# Substitutions in a minibinder against a DUF4440 protein

The target was a DUF4440 domain-containing protein from a Cyclobacteriaceae bacterium.

Target sequence: MKRITYLMMLAAFAFSCVPEDKFDKATIEQEVRLMLNAYDDSVRTKGLEGEFDFLDNSDEFYWVPPGYKYAINFDSVASILRQTAPQLSYITNEWDTLRVQALSKNYASFSGVVKSVVVTSSNDTIRTKLSETGLAVKRKTGWKLLSGQTNVVR

Starting binder sequence: QDDIELDEDEKEEYAELYIEAVEDEGLPFNLDSAKKILSDYMDLSPSETFFVWLTAQSILSRRQ

Predicted structure:
Amino acid sequence: MKRITYLMMLAAFAFSCVPEDKFDKATIEQEVRLMLNAYDDSVRTKGLEGEFDFLDNSDEFYWVPPGYKYAINFDSVASILRQTAPQLSYITNEWDTLRVQALSKNYASFSGVVKSVVVTSSNDTIRTKLSETGLAVKRKTGWKLLSGQTNVVR
Amino acid sequence: QDDIELDEDEKEEYAELYIEAVEDEGLPFNLDSAKKILSDYMDLSPSETFFVWLTAQSILSRRQ
Repeated sequence: MKRITYLMMLAAFAFSCVPEDKFDKATIEQEVRLMLNAYDDSVRTKGLEGEFDFLDNSDEFYWVPPGYKYAINFDSVASILRQTAPQLSYITNEWDTLRVQALSKNYASFSGVVKSVVVTSSNDTIRTKLSETGLAVKRKTGWKLLSGQTNVVR
Repeated sequence: QDDIELDEDEKEEYAELYIEAVEDEGLPFNLDSAKKILSDYMDLSPSETFFVWLTAQSILSRRQ
């Protein structure tokens, strides 16, 4: 009886510690793809401040922007976007490749290459490819970028 | 795609030179002064100038 009780408690504990959280991976991945496309559309129509609806404004947020060596928090990203936005007359970002992987109901990873075209207010055109990898989180208001890195592809 | 020939160390070196020049000349920290100093004076391409300017933002933000 004591051995059986001990073994059954261990088995019950093990099953409790490894629950399979079932979620529809295809649906989550489609939702995140739609959010990433909406992000690009918002930036194209509103400029860099179009990003604010798609960034997770939380203490968990961090990003490594192009030209940075370290991750910065939400307030720092927001400051950079506000400072840079009025100096650009046109920006488009388009995914050349995009991989999305659902991790749970509320988290997904993504990685891809973005074709970026930026025109400055002085009419310089900057055409680059950006490698972007990150995590997305689902909040009450929708999917948001939680953390990641953007780097120039050479 | 535009050519960006600067490595990370070179971008930081140009960014420090740009910050010093902006402070010495009393210029605003914006893409117009970046074009004047990095492109017109130091002969960087528009793409190199843009990404050096972003690196300069990083350096300035760390000083605060």

All structures and binding outcomes described here were computed rather than measured.

## Phe51Tyr

Per the model, Phe51Tyr probably raised affinity over the starting design. In the binder's third helix, Phe51 rested against the target's Pro66, Thr128 and Val152. Tyrosine kept those contacts and added a hydrogen bond to Thr128. This patch mixes nonpolar surface with a threonine hydroxyl, so a ring carrying its own hydroxyl plausibly suited both. The candidate became the current lead.

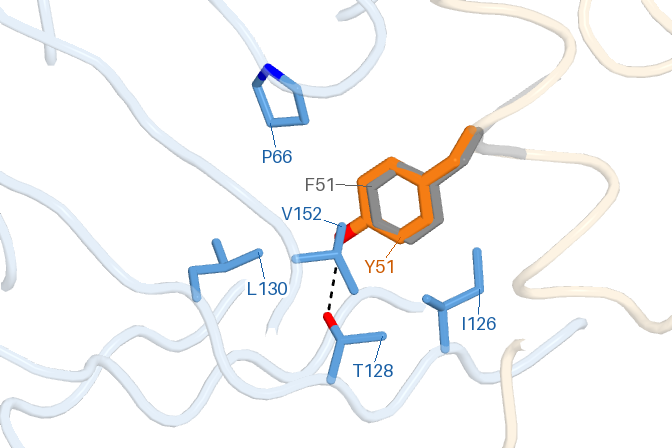
Phe51Tyr, with the old side chain gray, the new one orange and target residues, including Pro66, Thr128 and Val152, blue. Each close-up shows one of several predicted models, with close polar atoms joined by dashes; the text goes by what most predictions agree on, which may be fewer bonds.

## Ser58Val

Predicted binding was essentially unchanged by Ser58Val. Ser58, also in the third helix, touched the target's Tyr68 and hydrogen-bonded to its Tyr70. Valine kept Tyr68 and reached the target's Ile72 and Ile80, but binder positions 58, 61 and 62 lost their hold on Tyr70. New hydrophobic contact may have roughly paid for the lost polar bonds. The current lead was retained.

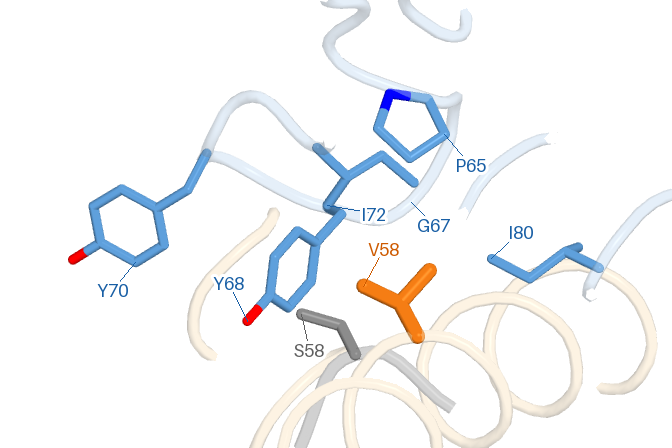
Ser58Val beside the target's Tyr68, Tyr70, Ile72 and Ile80.

## Gln1Glu

Gln1Glu was expected to leave the binder less able to bind. The N-terminal glutamine lay against the target's Thr128 and Lys129 and hydrogen-bonded to the backbone of its Val153, whereas glutamate only grazed target Arg127. Although similar in shape, an amide can donate hydrogen bonds and a carboxylate cannot, which may explain why the terminus let go despite the nearby positive charges. The substitution was dropped.

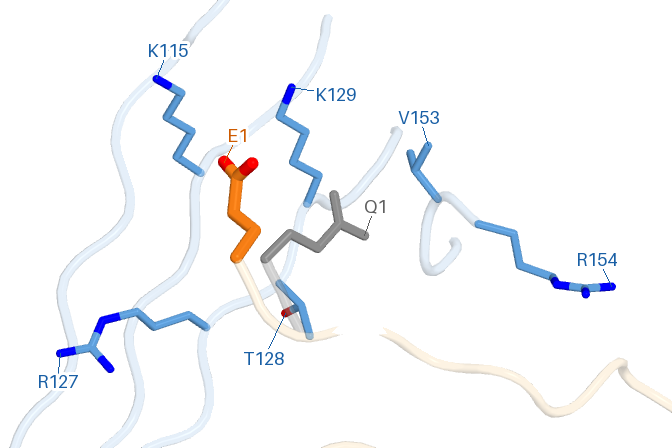
Gln1Glu near the target's Arg127, Thr128, Lys129 and Val153.

## Gln57Phe

Modelled with the target, the Gln57Phe candidate seemed to bind about as well as the current lead. Gln57, in the third helix, hydrogen-bonded to the target's Gln83. Phenylalanine instead leaned on that residue and target Ile80, while the binder's Ser58 and Ser61 lost their hydrogen bonds to target Tyr70. The trade was apparently even, and glutamine stayed.

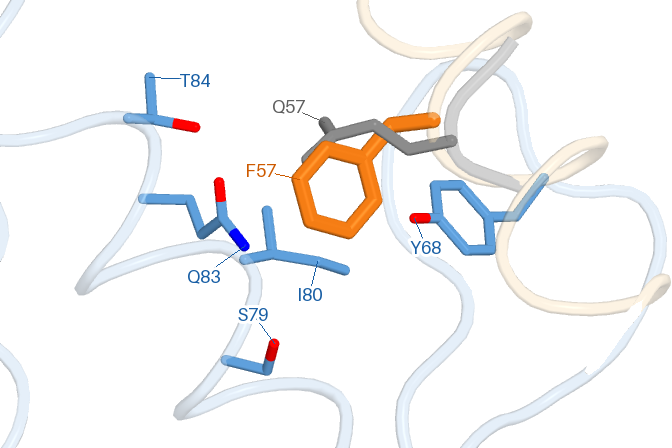
Gln57Phe with the target's Ile80, Gln83 and Thr84.

## Asp2Asn

According to the model, Asp2Asn probably lowered affinity. In the binder's opening loop, Asp2 held target Arg127 through close contact and hydrogen bonds, including one between the two backbones. Asparagine moved to the target's Thr128 and the backbones of Lys129 and Val153, and binder Gln1 lost its contacts with those same residues. The new amide seems to have taken over its neighbour's site while abandoning Arg127. Aspartate was kept.

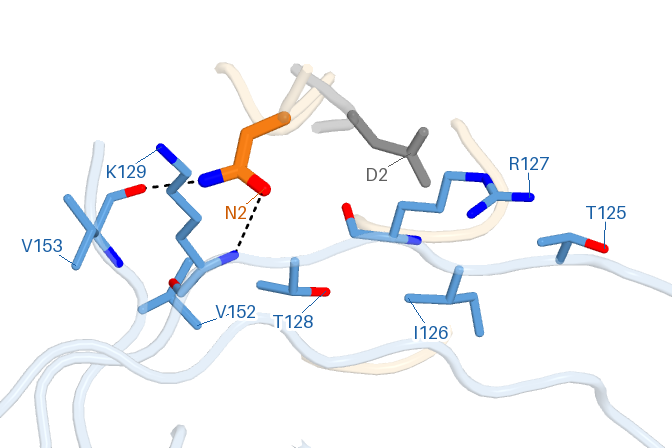
Asp2Asn alongside the target's Arg127, Thr128, Lys129 and Val153.

## Gln57Trp

For Gln57Trp, the computed change in binding was negligible. The large indole ring lay against the target's Tyr68 and Gln83, replacing glutamine's hydrogen bond to the latter. Hydrogen bonds from binder Thr55 to the target's Gly67 backbone and from binder Ser58 to target Tyr70 also disappeared. As with phenylalanine, added surface appeared only to offset the losses, and the current lead stood.

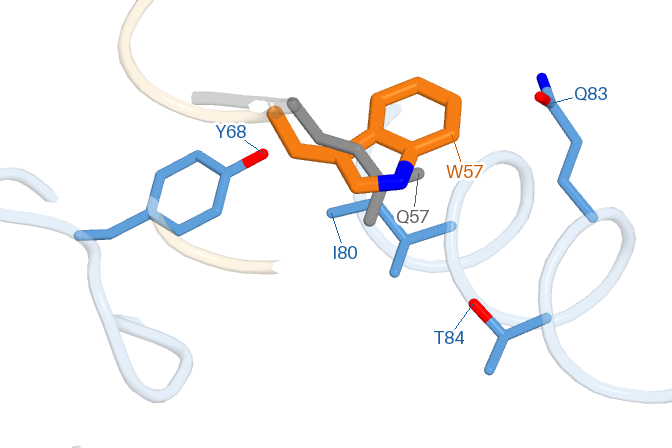
Gln57Trp among the target's Tyr68, Ile80, Gln83 and Thr84.

## Gln57Val

Gln57Val was predicted to weaken the binder's hold on the target. Valine exchanged the hydrogen bond to target Gln83 for contact with Ile80 and Gln83, and binder Ser58 and Ser61 lost their bonds to target Tyr70, although Leu54 and Arg62 of the binder gained hydrogen bonds. Phenylalanine had suffered the same losses without penalty, so contacts alone did not explain the result. Valine's smaller surface, or its β-branched shape, which helices accommodate poorly, may have mattered. It was not carried forward.

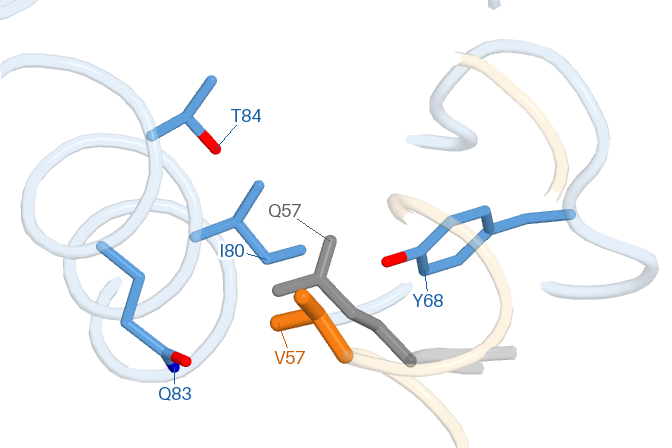
Gln57Val with the target's Tyr68, Ile80 and Gln83.

## Lys11Arg

In the modelled complex, Lys11Arg looked neither stronger nor weaker. Lys11, in the first helix, had no stable partner on the target, and arginine merely brushed target Gly67. Binder Ser58 also lost a hydrogen bond to target Tyr70. Exchanging one long, positive side chain for another presumably offered the target little new, and the current lead was unchanged.

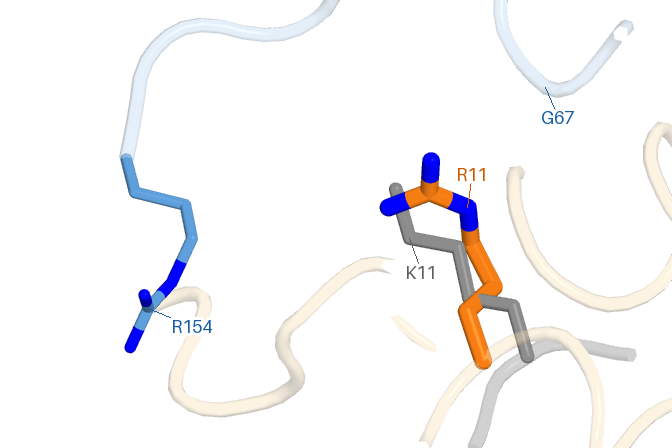
Lys11Arg near the target's Gly67 and Arg154.

## Ser58Asp

The model indicated that Ser58Asp probably boosted affinity. Aspartate preserved serine's contact with target Tyr68 but hydrogen-bonded to the backbone of Lys69 instead of to Tyr70. Binder Leu54 gained contact with target Pro66, while binder Ser61 lost its bond to Tyr70. A carboxylate is a good acceptor for a backbone NH, which may have favored the new arrangement. This candidate became the current lead, carrying Tyr51 and Asp58.

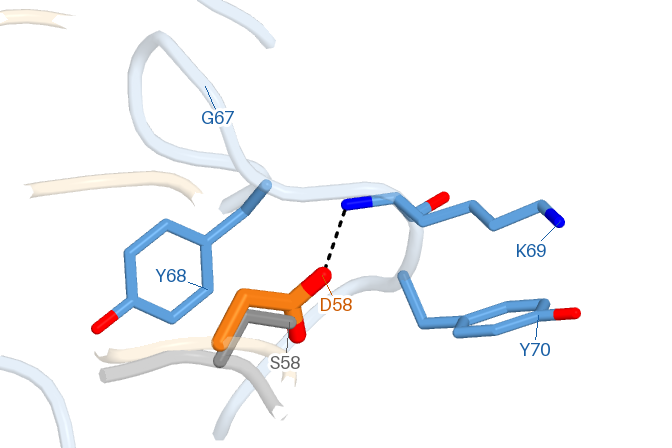
Ser58Asp beside the target's Gly67, Tyr68, Lys69 and Tyr70.

## Tyr51His

The predicted effect of Tyr51His was a large decrease in binding. Histidine still touched and hydrogen-bonded to target Thr128, but lost tyrosine's contacts with Pro66 and Val152. The binder's Gln1 and Asp2 also lost hydrogen bonds to the target backbone. Taken with the phenylalanine result, this suggested that position 51 needed a large, mostly nonpolar ring first, with the hydrogen bond as a bonus. Tyrosine stayed.

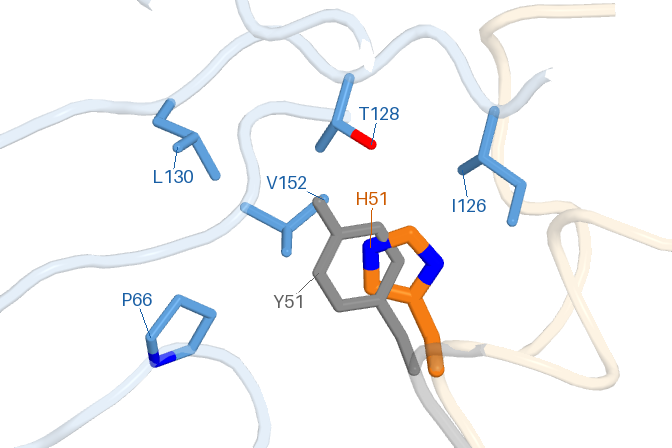
Tyr51His with the target's Pro66, Thr128 and Val152.

## Phe29Val

Phe29Val was expected to leave the binder about as able to bind as before. This position lay in the loop preceding the second helix, where either side chain only skimmed target Gln83. With so little contact at stake, shrinking the residue apparently cost little. The current lead kept phenylalanine.

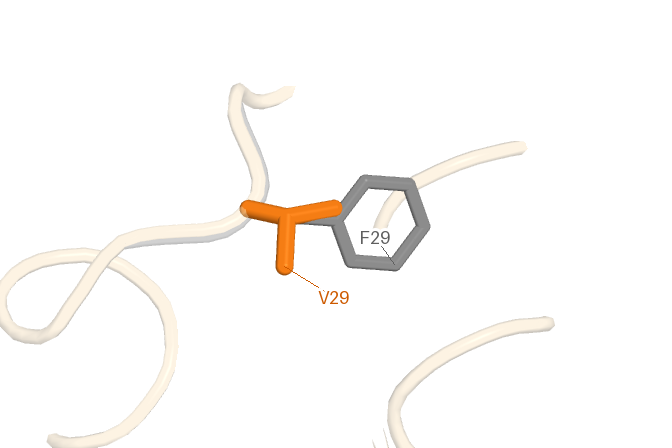
Phe29Val, with no target residue close enough to be drawn.

## Glu5Gln + Pro46Gly + Arg62Val

Modelled in complex, Glu5Gln + Pro46Gly + Arg62Val appeared to be a much weaker binder. Loop position 5 remained at the fringe of target Arg154. In the third helix, glycine gave up proline's contact with target Asp124, and valine lost arginine's contact with target Tyr70. Some contacts formed elsewhere, but binder Asp2 loosened from target Arg127 and binder Tyr51 lost its hydrogen bond to Thr128. Changing both ends of the helix may have shifted its seating, though no single substitution could be blamed. None was kept.

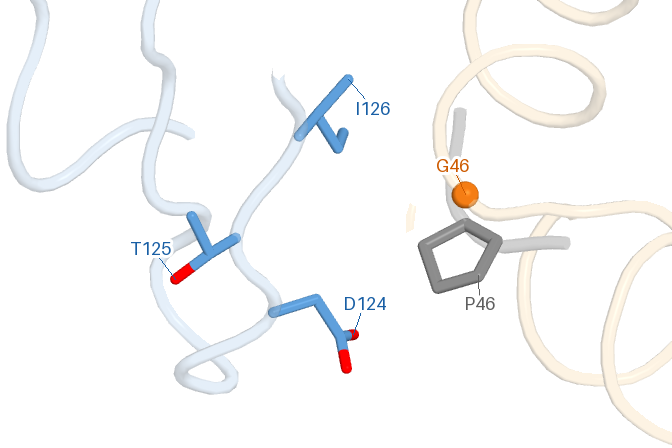
Pro46Gly near the target's Asp124, Thr125 and Ile126.

## Leu6Met + Phe50Ser + Leu54Trp

Per the model, Leu6Met + Phe50Ser + Leu54Trp probably cut affinity sharply. In the current lead, Leu6 of the opening loop hardly reached target Arg154, while Phe50 and Leu54 of the third helix sat against the target's Ile126 and Pro66, respectively. The candidate could not be placed reliably on the target, so its contacts were unknown. Serine may have removed useful hydrophobic surface and tryptophan may have crowded the interface, but their effects could not be separated. The set was discarded.

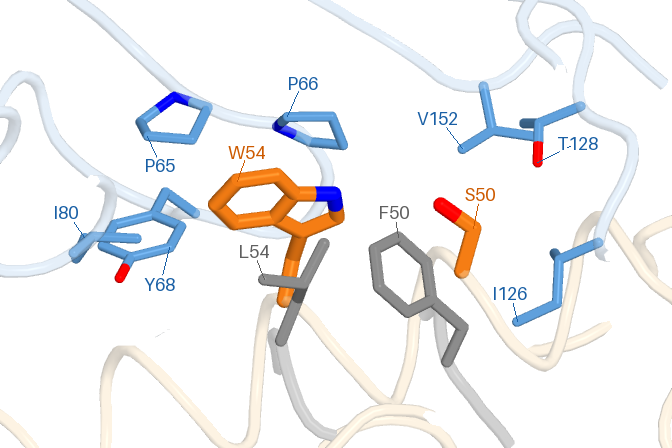
Leu54Trp and Phe50Ser with the target's Pro66, Tyr68, Ile80 and Ile126.

## Leu31Asp + Gln57Arg + Arg62Lys

For Leu31Asp + Gln57Arg + Arg62Lys, computed binding fell steeply. Leu31, in the second helix, had rested on target Gln87 and bonded to it through the binder backbone. Binder Gln57 and Arg62 had engaged the target's Gln83 and Tyr70, respectively. No dependable bound arrangement emerged for the candidate. Placing new charges against neutral partners could have been costly, since charged groups resist shedding water, but this remained conjecture. The current lead was retained.

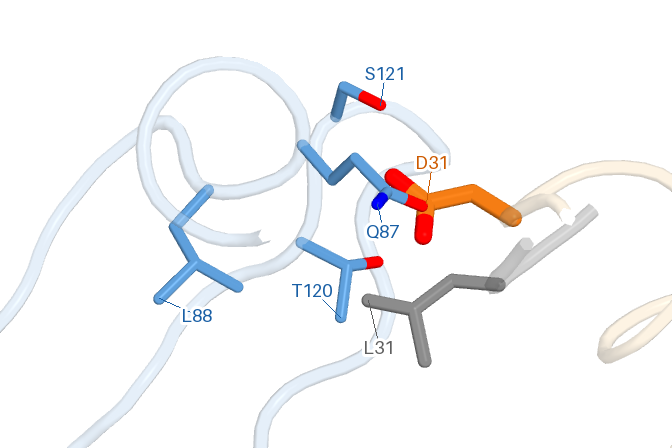
Leu31Asp, with the variant laid onto the earlier design's pose, near the target's Gln87, Leu88 and Thr120.

## Lys11Phe + Ser47Ala + Ser61Leu

Lys11Phe + Ser47Ala + Ser61Leu was predicted to leave the binder better able to bind. Neither Lys11 nor Ser61 had a steady partner in the current lead. Now Phe11 lay on target Gly67, and Leu61, late in the third helix, met the target's helical Ser79 and Ile80. Position 47, early in the third helix, stayed marginal. Binder Ile4 gained contact with the target's Val152 and Arg154, while binder Pro46, Leu54 and Thr55 lost contacts.

Nonpolar side chains at previously idle positions plausibly extended the interface, although the gain belonged to the set as a whole. All three entered the current lead.

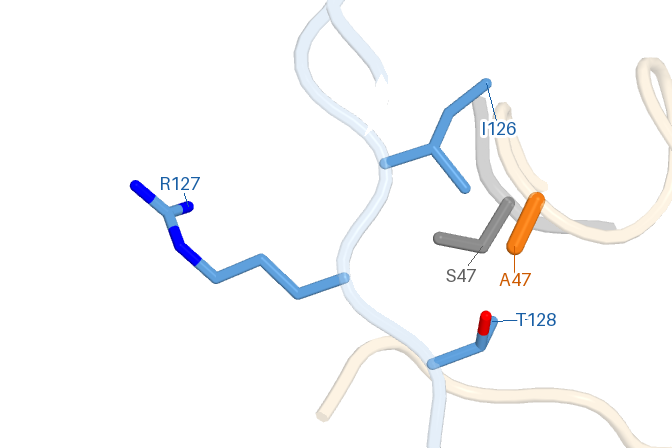
Ser47Ala beside the target's Ile126, Arg127 and Thr128.

## Asp58Gly

The Asp58Gly candidate, as modelled, seemed a stronger binder. In the current lead, Asp58 touched the target's Tyr68 and Tyr70 and hydrogen-bonded to the latter. Glycine instead made a backbone hydrogen bond to Tyr68. Binder Glu12 gained contact with target Lys69, as did binder Phe29 and Gln57 with target Gln83. Glycine usually destabilizes helices, but here removing the side chain may have let the surfaces settle closer. Size alone could not be the rule, because aspartate had earlier beaten the smaller serine. Gly58 joined the current lead.

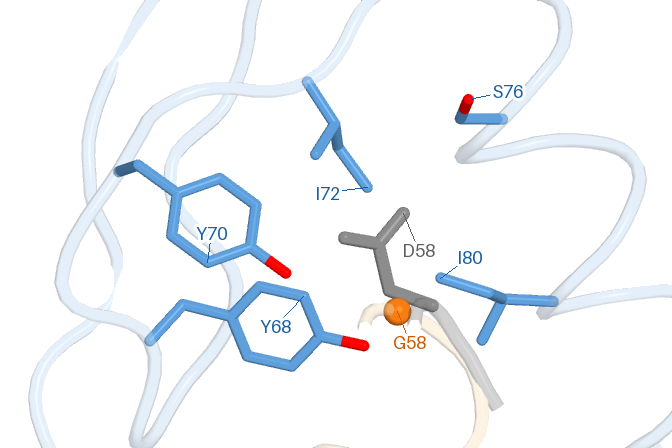
Asp58Gly among the target's Tyr68, Tyr70, Ile72 and Ile80.

## Leu61Val

By the model's estimate, Leu61Val probably reduced affinity. Leucine spanned Ser76, Ser79 and Ile80 on the target helix, whereas valine reached only Ser76. The binder's Glu12, Phe29 and Phe50 also lost contacts. Valine was likely too short to bridge adjacent turns of that helix, so being hydrophobic was not enough. Leucine stayed.

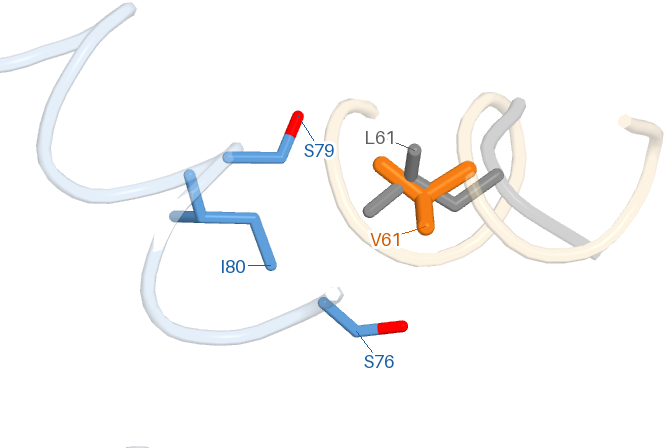
Leu61Val with the target's Ser76, Ser79 and Ile80.

## Ile4Phe

The computed result of Ile4Phe was a decrease in binding. In the opening loop, isoleucine touched the target's Thr128 and Val152, but phenylalanine kept only Val152. Binder Leu6 lost its backbone hydrogen bond to target Arg154, and binder Glu8 came away from the target's Gly67 and Lys69. The bulkier, flat ring may have displaced the loop, outweighing a new contact between binder Leu54 and target Thr84. Isoleucine was retained.

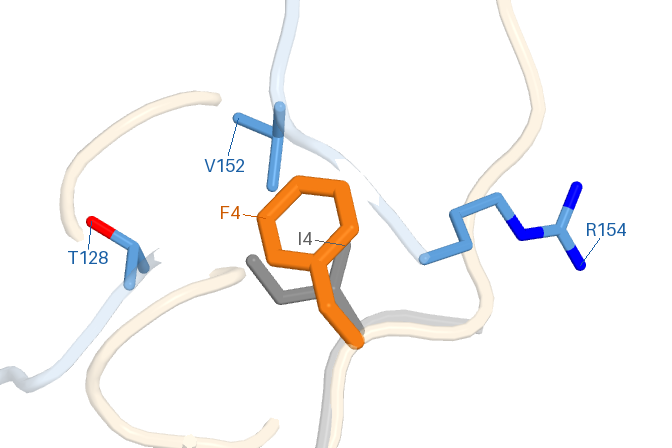
Ile4Phe near the target's Thr128, Val152 and Arg154.

## The final design

The best design was the Asp58Gly candidate, which differed from the start by Lys11Phe + Ser47Ala + Phe51Tyr + Ser58Gly + Ser61Leu. It was predicted to bind far better than the starting design, and its interface was modelled with confidence.

Final binder sequence: QDDIELDEDEFEEYAELYIEAVEDEGLPFNLDSAKKILSDYMDLSPAETFYVWLTAQGILLRRQ

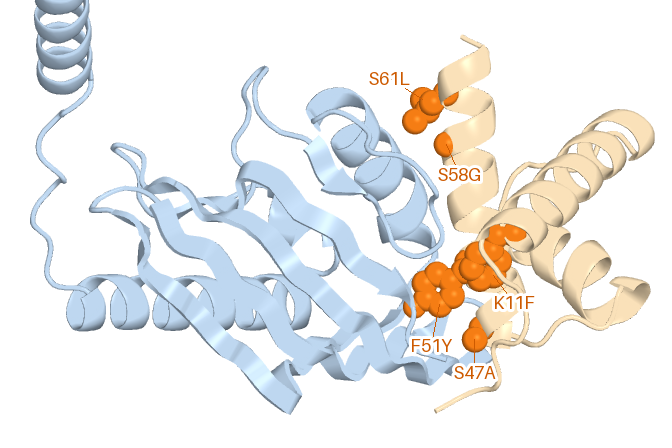
The whole final complex, with the target pale blue, the binder pale orange and side chains that differ from the start shown as orange spheres.

## What this target wants from a binder

The predictions favored an interface built around the binder's third helix. Tyrosine did best at position 51, covering the target's Pro66 and Val152 while hydrogen-bonding to Thr128. Position 61 benefited from leucine's reach across the target helix, and in that setting glycine was preferred to aspartate at 58. Position 57 accepted glutamine or a large aromatic ring. Binder Phe50 and Trp53 supplied further packing around target Thr84, and Phe11 covered target Gly67, though none of their contributions was isolated.

The opening loop appeared to be a second anchor. The model preferred an amide at position 1 and aspartate at 2, both bonding to the target backbone, with isoleucine at 4 against the target's Thr128 and Val152. Complementary charges completed the final interface, without being tested directly: binder Glu8 paired with target Arg154, Asp9 and Glu12 with target Lys69, and Lys35 with target Asp124.

The predictions argued against swapping acid and amide at positions 1 and 2, and against phenylalanine at 4, histidine at 51 and valine at 57 or 61. They also strongly disfavored the combinations that replaced several established contact residues at once. Extra hydrophobic contact brought no predicted gain in the single substitutions that traded hydrogen bonds for it.